# Nanobody substitutions against a bacterial diadenosine hexaphosphate hydrolase

The binder covers a mixed surface of bacterial diadenosine hexaphosphate hydrolase, where nonpolar side chains from strands and a helix lie alongside loops rich in acidic residues. The binder is a nanobody, with three binding loops (CDR1 to CDR3) on a supporting framework.

Target sequence: MGGVERVLAASAVITDDAGRVLLVLRGEEPEKGCWSVPGGSAEPGETPAQTARREAWEETGLHVEIGQELWTVDVPTGDGRVFEIHDFAATVTAGNLTPGDDADDARWFTPDELTQVPLTTSLLDYLALAGIVPAR

Starting nanobody: EVQLVESGGGLVQPGGSLTLSCAASGSISGKYEVAWYRQAPGKKRELVAEIMKSGVTKYMDSVKGRFTISRDNAKNSVYLQMNSLRAEDTAVYYCAALRIKGFGGPSVHWGQGTLVTVSS

Modelled complex:
Amino acid sequence: MGGVERVLAASAVITDDAGRVLLVLRGEEPEKGCWSVPGGSAEPGETPAQTARREAWEETGLHVEIGQELWTVDVPTGDGRVFEIHDFAATVTAGNLTPGDDADDARWFTPDELTQVPLTTSLLDYLALAGIVPAR
Amino acid sequence: EVQLVESGGGLVQPGGSLTLSCAASGSISGKYEVAWYRQAPGKKRELVAEIMKSGVTKYMDSVKGRFTISRDNAKNSVYLQMNSLRAEDTAVYYCAALRIKGFGGPSVHWGQGTLVTVSS
């Protein structure tokens, strides 16, 4: 186990009062052209919640309040380490929606619209488990 | 798509120095963690040094104080300055760029490697 190092990452599942979810369009592989939640790896000294808030601002131009942790997933990094990804509920407190440099777009989606666009693998299932979209 | 090309490897005597370069075809500053790995014949590949997207650096114990990783944003390049080289530093050195964004698979890009030989 000494060779398996964990790298913290976090995402923000940003919702509004109308039940919409804010997603960003992935601009590079893997899964280029699929919609995902804003997020990325932690900076030194950041908690996962701090990471989620910073990444939301960087990718969307929005300031958010971070709420409860919705799920955690482990994803192999590809270089022999593991990303430990924490996903949090979040709501907008300020800012104007402006897609970041490394996102092709950022948009609000209703739950119905989410079934009609390409999402990253498993994202819809996790949103359903968290109660953000209807369960199947 | 990011492509990485290493250069700067070669033959050097113990105690000598080399600078390895990792040139990227796309912007990596502020987006990717960049790491140098090395692999000697018959051994596992090992992480040598890393520069995080924030600029914070990390080193394996055996190279601390001898190796320095740095980034030049204008040249879209990452460097590994290797000083006080030892025979055990002989390996193929690879750079890798690593990124995770949102809920999706990670992005990892590897260079082709550059051979460093420290001949006693």
């Amino acid at each position: 186990m000494g060779g398996v190092e964990r790298v913290l990452a976090a995402s923000a599942v940003i919702t509004d009062d109308a039940g919409r979810v804010l997603l960003v369009l992935r601009g590079e592989e893997p899964e280029k052209g699929c919609w995902s939640v804003p997020g990325g790896s932690a900076e030194p000294g950041e908690t996962p919640a701090q990471t989620a808030r910073r990444e939301a601002w960087e990718e969307t131009g929005l300031h958010v309040e971070i709420g409860q942790e919705l799920w955690t997933v482990d994803v192999p990094t590809g270089d022999g380490r593991v990303f430990e990804i924490h996903d949090f509920a979040a709501t907008v407190t300020a800012g104007n929606l402006t897609p970041g440099d490394d996102a092709d777009d950022a948009r609000w989606f209703t739950p119905d619209e989410l079934t009609q666009v390409p999402l990253t693998t498993s994202l819809l299932d996790y949103l359903a488990l968290a109660g953000i979209v209807p369960a199947r | 798509e990011v492509q990485l090309v290493e250069s700067g490897g070669g033959l050097v005597q113990p105690g000598g120095s080399l600078t390895l370069s990792c040139a990227a075809s796309g912007s990596i500053s502020g987006k990717y963690e960049v790491a140098w790995y090395r692999q000697a014949p018959g051994k596992k590949r090992e992480l040598v040094a890393e520069i995080m997207k924030s600029g914070v650096t990390k080193y394996m114990d055996s190279v601390k104080g001898r190796f320095t990783i740095s980034r030049d944003n204008a040249k879209n390049s990452v460097y590994l300055q290797m000083n006080s080289l030892r025979a055990e530093d002989t390996a193929v050195y690879y750079c890798a760029a690593l990124r995770i964004k949102g809920f999706g698979g990670p992005s990892v890009h590897w260079g082709q490697g550059t051979l460093v030989t420290v001949s006693s």

Every structure and binding outcome here comes from computation rather than experiment. Each mutant is compared with the parent sequence, meaning the best design up to that point. Numbering runs sequentially along each chain, without an antibody scheme, and residues belong to the binder unless marked as the target's.

## 1. E33I

With E33I, is the binder predicted to become less sticky toward the target?

Result: No, it is predicted to become stickier, and E33I enters the parent sequence. In CDR1, E33 hydrogen-bonds to target S41, whereas isoleucine only grazes target V7 and S41. These contacts do not explain the gain, though shedding a negative charge near an acidic surface may help.

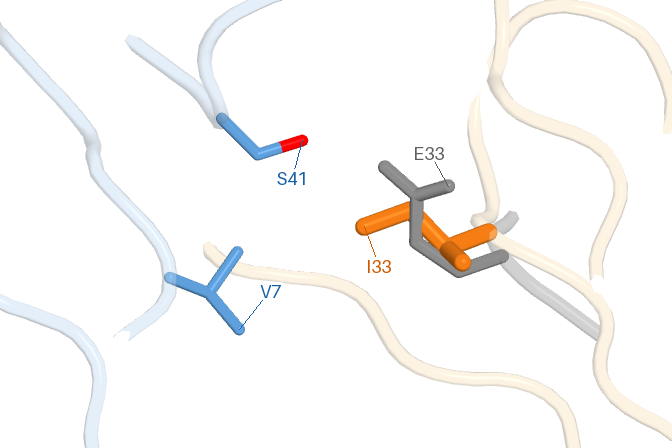
E33I beside target V7 and S41, with the old side chain gray, the new one orange and target residues blue. Dashes in these pictures mark polar contacts in a single prediction; the text goes by what most predictions agree on, which may be fewer bonds.

## 2. L98I

Does the L98I mutant still hold onto the target as well as before?

Result: Yes, about as well by prediction, so the parent sequence stays. Both side chains at this CDR3 position rest against target D79 and F83, suggesting that the placement of the branch matters little.

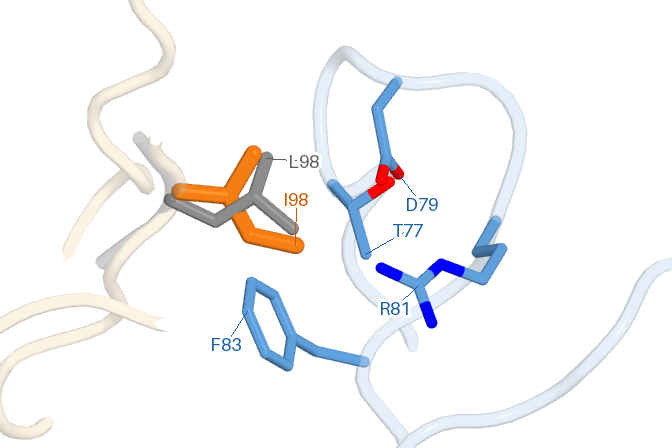
L98I with target T77, D79, R81 and F83.

## 3. L98Q and F103L

If the binder carried L98Q and F103L, would its binding get stronger?

Result: No, predicted binding would stay about the same, and neither is kept. Q98 trades packing against target D79 and F83 for hydrogen bonds to target D79 and the G78 backbone.

Further along CDR3, F103 lies against target W71, V73, S122, L123 and Y126. The smaller leucine touches target V37 and W71, keeping a backbone hydrogen bond to target S36 but losing the one to T120. Meanwhile, S107 gains hydrogen bonds to target E28 and the E29 backbone, and P106 leaves target V75. Gains and losses may cancel.

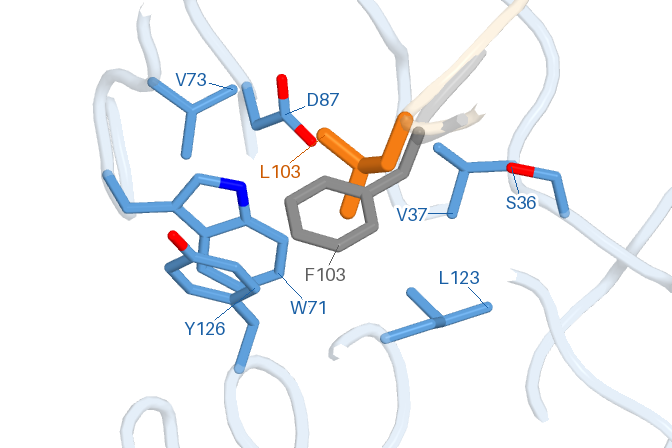
F103L with target S36, V37, W71, V73, L123 and Y126.

## 4. L98V

What is the expected binding outcome of L98V?

Result: Probably unchanged binding, so the parent sequence keeps leucine. Valine is shorter but still reaches target D79 and F83, which may be why it is tolerated.

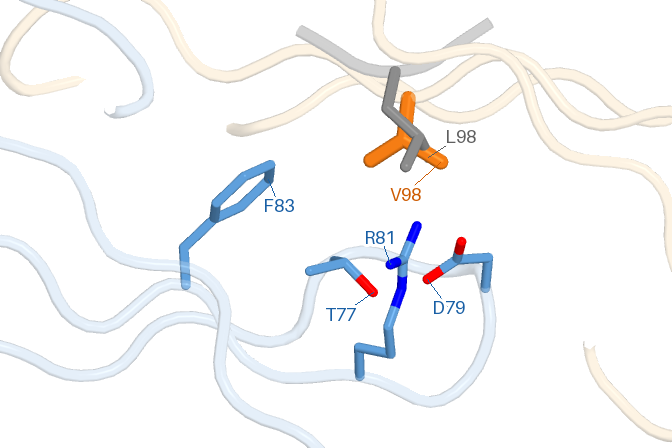
L98V with target T77, D79, R81 and F83.

## 5. E50K and I100Y

Weaker or stronger: the binder with E50K and I100Y?

Result: Much weaker by prediction, and both are dropped. In the parent sequence, E50 of CDR2 forms a salt bridge with target R81, and I100 of CDR3 nestles against target G40, S41, F83 and I85. The mutant cannot be placed reliably on the target, so its contacts are unknown. Lysine might repel the arginine and tyrosine might crowd its site, but the effects cannot be separated.

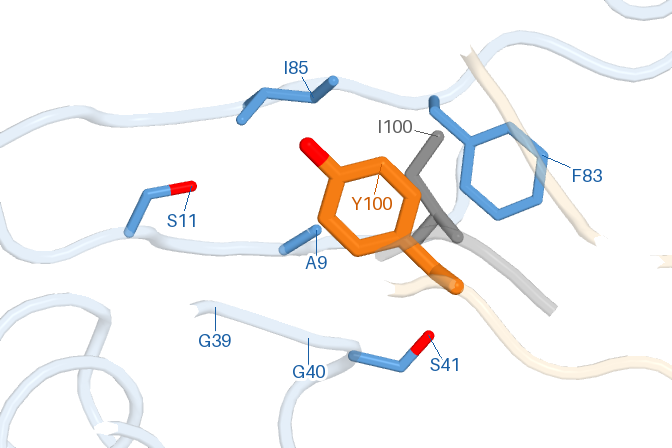
I100Y with target G40, S41, F83 and I85.

## 6. G105R

Would the G105R mutant outcompete the parent sequence for the target?

Result: Yes, plausibly, and by a wide predicted margin, so G105R is carried forward. This CDR3 position keeps its backbone hydrogen bond to target R26, adds another to target E31, and now lies against target P30 and E31. No salt bridge appears, so the benefit may come from the added backbone bond and from covering a loop that glycine leaves exposed.

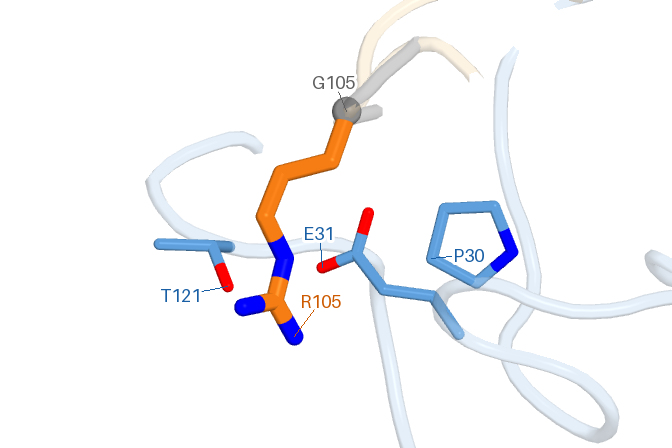
G105R with target P30, E31 and T121.

## 7. I100D

With I100D, does the binder become less sticky toward the target?

Result: Yes, far less sticky in the model, so isoleucine stays. Aspartate still meets target G40 and F83 but loses target S41 and I85, and neighboring K101 loses its salt bridge to target D102. Burying a charge against nonpolar strand residues is probably costly.

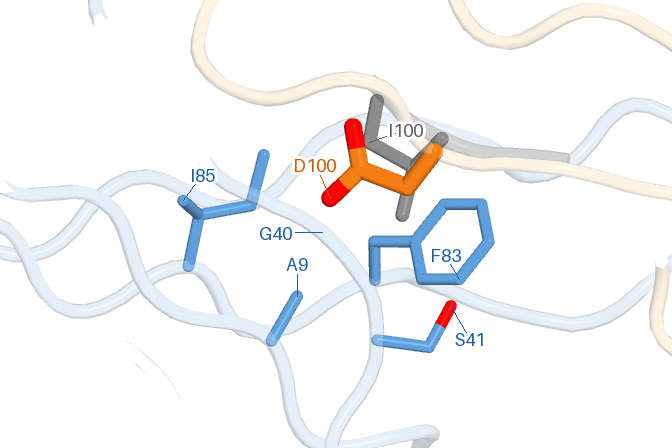
I100D with target A9, G40, S41, F83 and I85.

## 8. M52S and L98I

Does the mutant with M52S and L98I still hold on as well as before?

Result: Yes, and it is predicted to hold even better, so both join the parent sequence. In CDR2, serine keeps methionine's contact with target P44, and its hydroxyl group suits a new hydrogen bond to target E43. L98 touches only target D79 in this parent, while I98 also reaches target T77 and F83. L98I alone makes little difference in mutant 2, which hints at a role for serine, but the parent differs and M52S is never tested alone.

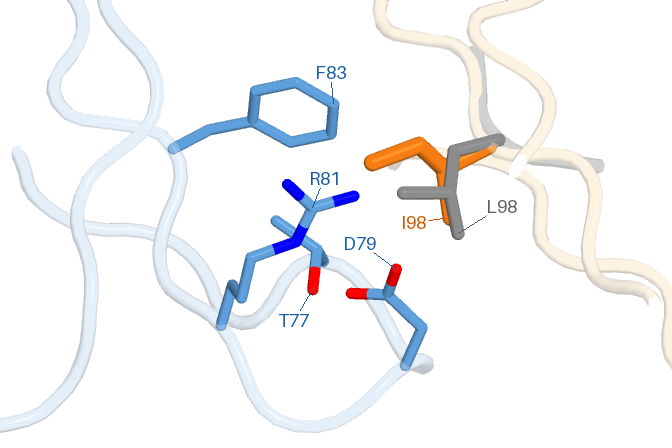
L98I with target T77, D79, R81 and F83.

## 9. P106V

If the binder carried P106V, would its binding get stronger?

Result: No, it is predicted to weaken sharply instead, so proline stays. Valine keeps contact with target F83 but exchanges target V75 for T77. Nearby, G102 loses its backbone pairing with target G39, and F103 loses target V73 and T120. New contacts with target A9, S36 and G39 evidently do not compensate. Proline's rigid ring may hold CDR3 in a shape that fits.

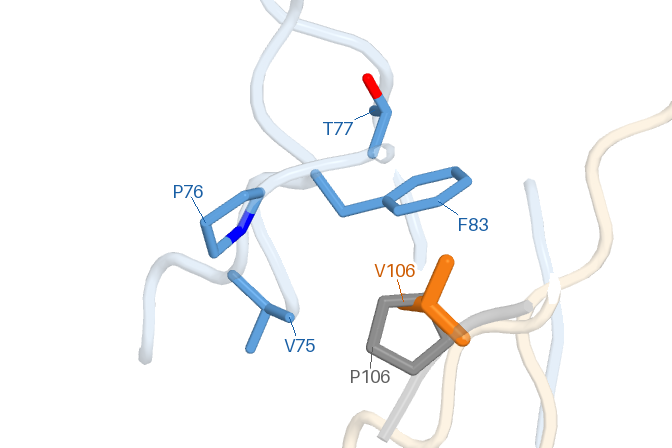
P106V with target V75, P76, T77 and F83.

## 10. I98M

What is the expected binding outcome of I98M?

Result: Probably diminished binding, so I98 remains. Methionine keeps target T77 and D79 but touches target R81 in place of F83. A compact, branched side chain may fit better. Losing target F83 is at most a partial explanation, since Q98 also loses it in mutant 3 without an overall penalty.

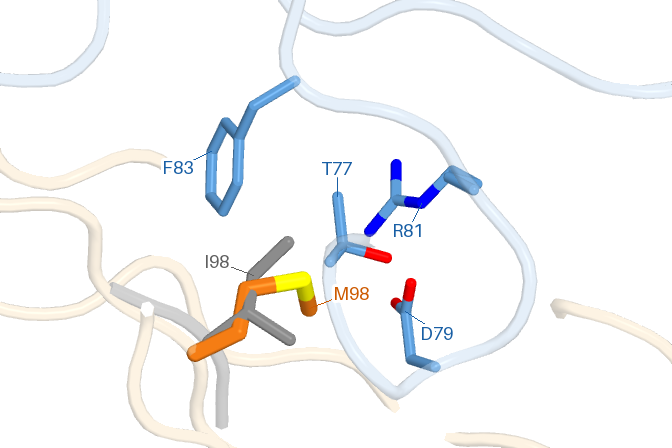
I98M with target T77, D79, R81 and F83.

## 11. I33S

Weaker or stronger: the binder with I33S?

Result: Weaker, as computed, so the parent sequence stands. Isoleucine brushes target V7, S41 and R81, while serine makes no lasting contact. K53 also loses a hydrogen bond to target S41, and I98 leaves target T77. Since isoleucine outranks both glutamate and serine, its nonpolar bulk may support neighboring residues.

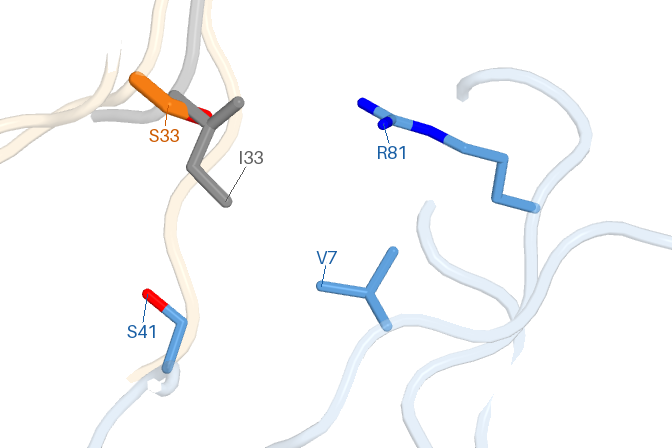
I33S with target V7, S41 and R81.

## 12. K31H and G102H

Would the mutant with K31H and G102H outcompete the parent sequence?

Result: No, it is predicted to lose, and neither is kept. In CDR1, K31H exchanges a salt bridge with target E28 for packing against target D102. In CDR3, H102 retains the backbone pairing with target G39, presses against target V24, R26 and S36, and hydrogen-bonds to target R26 and E59.

F103 gains contacts with target V37 and D87 but loses S122, and the binder's R99 loses its salt bridge to target D102. The lost charge pairs may outweigh the additions, though neither substitution can be blamed alone.

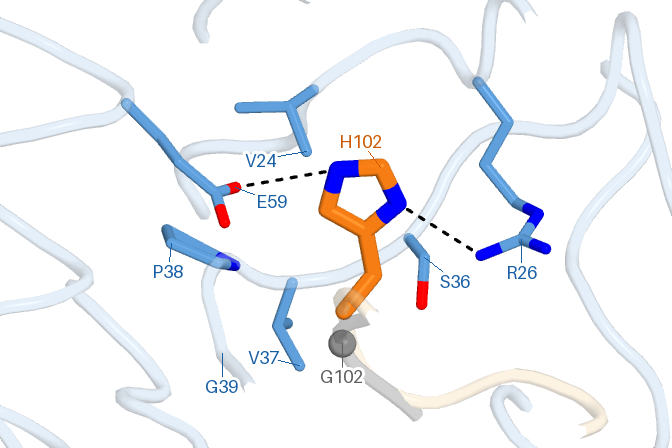
G102H with target V24, R26, S36, G39 and E59.

## 13. K101F

With K101F, does the binder become less sticky toward the target?

Result: Yes, much less sticky by prediction, so lysine stays. K101 in CDR3 forms salt bridges with target E59 and D102 and a backbone hydrogen bond to target R26. Phenylalanine gives these up and merely leans on target R26 and E28. Although K31 gains contact with target D102, and Y32 and S107 hydrogen-bond to target E28, this acidic site appears to need a positive charge.

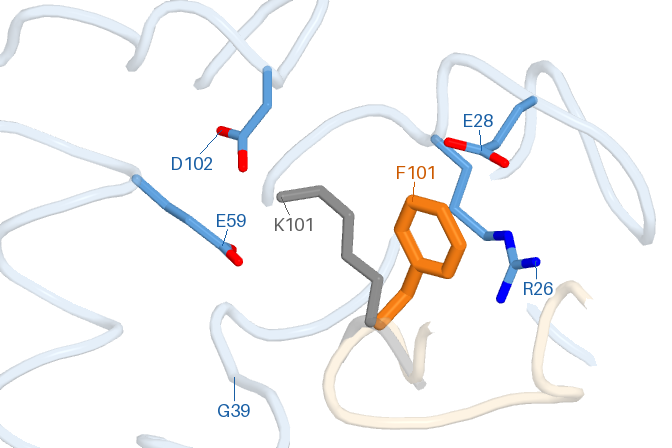
K101F with target R26, E28, E59 and D102.

## 14. S54H

Does the S54H mutant still hold onto the target as well as before?

Result: Yes, about as well in the model, and the parent sequence is unchanged. In CDR2, histidine keeps the backbone hydrogen bond to target E43, replaces serine's side-chain bond there with packing, and hydrogen-bonds to target E58. K53 gains a backbone bond to target E43 but loses its packing there and a bond to target S41, while K101 loses its salt bridge to target D102. The exchange seems roughly even.

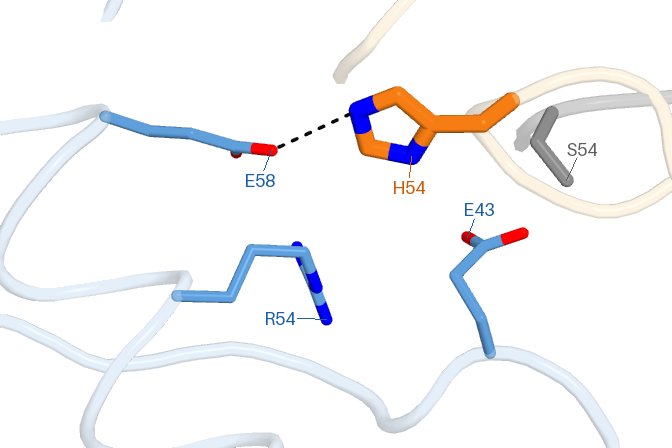
S54H with target E43, R54 and E58.

## 15. A96W and G102M

If the binder carried A96W and G102M, would its binding get stronger?

Result: No, predicted binding would weaken greatly, and both CDR3 substitutions are dropped. A96 scarcely reaches target D79, whereas tryptophan lies against target D79 and R81. M102 keeps the backbone pairing with target G39 and adds contacts with target V24, R26, E59 and A103.

New salt bridges reach target E43 and E58, and I100 pairs with the backbone of target S41. However, Y37 loses its bond to the target D79 backbone, S52 its bond to target E43, and I98 its contact with target D79. Bulk at either position may shift the interface unfavorably.

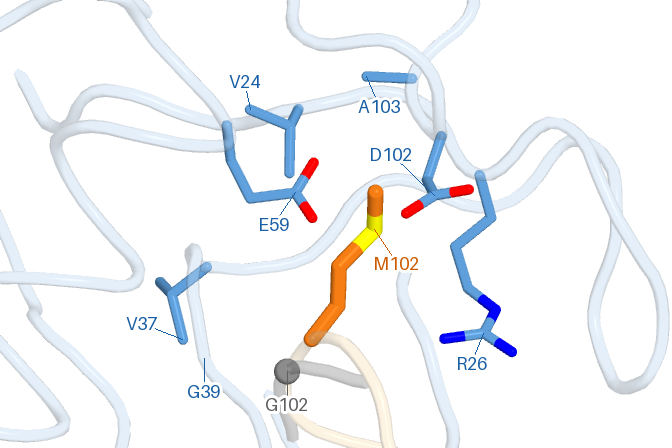
G102M with target V24, R26, G39, E59 and A103.

## Which design ranks highest?

Mutant 8 does, carrying E33I, M52S, L98I and G105R. Its interface is confidently modelled, and it is predicted to bind far better than the starting nanobody.

Final sequence: EVQLVESGGGLVQPGGSLTLSCAASGSISGKYIVAWYRQAPGKKRELVAEISKSGVTKYMDSVKGRFTISRDNAKNSVYLQMNSLRAEDTAVYYCAAIRIKGFGRPSVHWGQGTLVTVSS

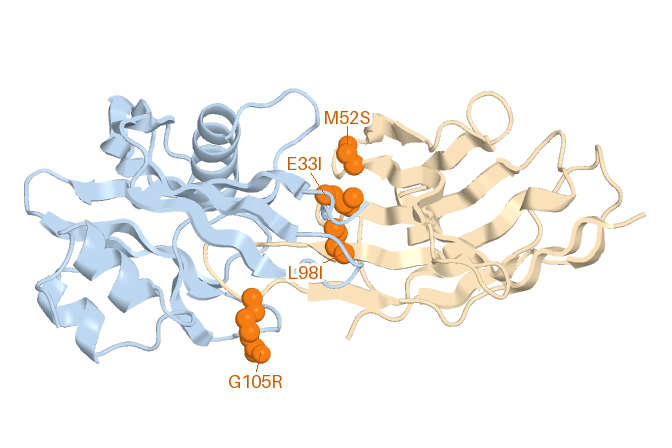
The final complex, with the target pale blue, the binder pale orange and side chains that differ from the start as orange spheres.

## What does this target want from a binder?

The predictions favor an interface carried mainly by CDR3: nonpolar I100 against target F83 and I85, positive K101 between target E59 and D102, long R105 over target P30 and E31, and proline at 106. Position 98 accepts branched nonpolar side chains. F103 covers the patch around target W71, although leucine is tolerated there alongside L98Q.

Around this core, the models favor isoleucine at 33 and, together with I98, a small polar serine at 52. The final model also pairs K31 and R99 with target E28, E50 with target R81, K53 with target E55, and K58 with target E5, while framework Y37 and W110 meet target D79.

The predictions disfavor aspartate at 100, phenylalanine at 101, valine at 106, methionine at 98, and glutamate or serine at 33. E50K, I100Y, K31H and bulky residues at 96 or 102 also warrant caution, though they appear only in paired substitutions. Overall, preserving loop shape and charge pairing appears to matter more than simply adding contacts.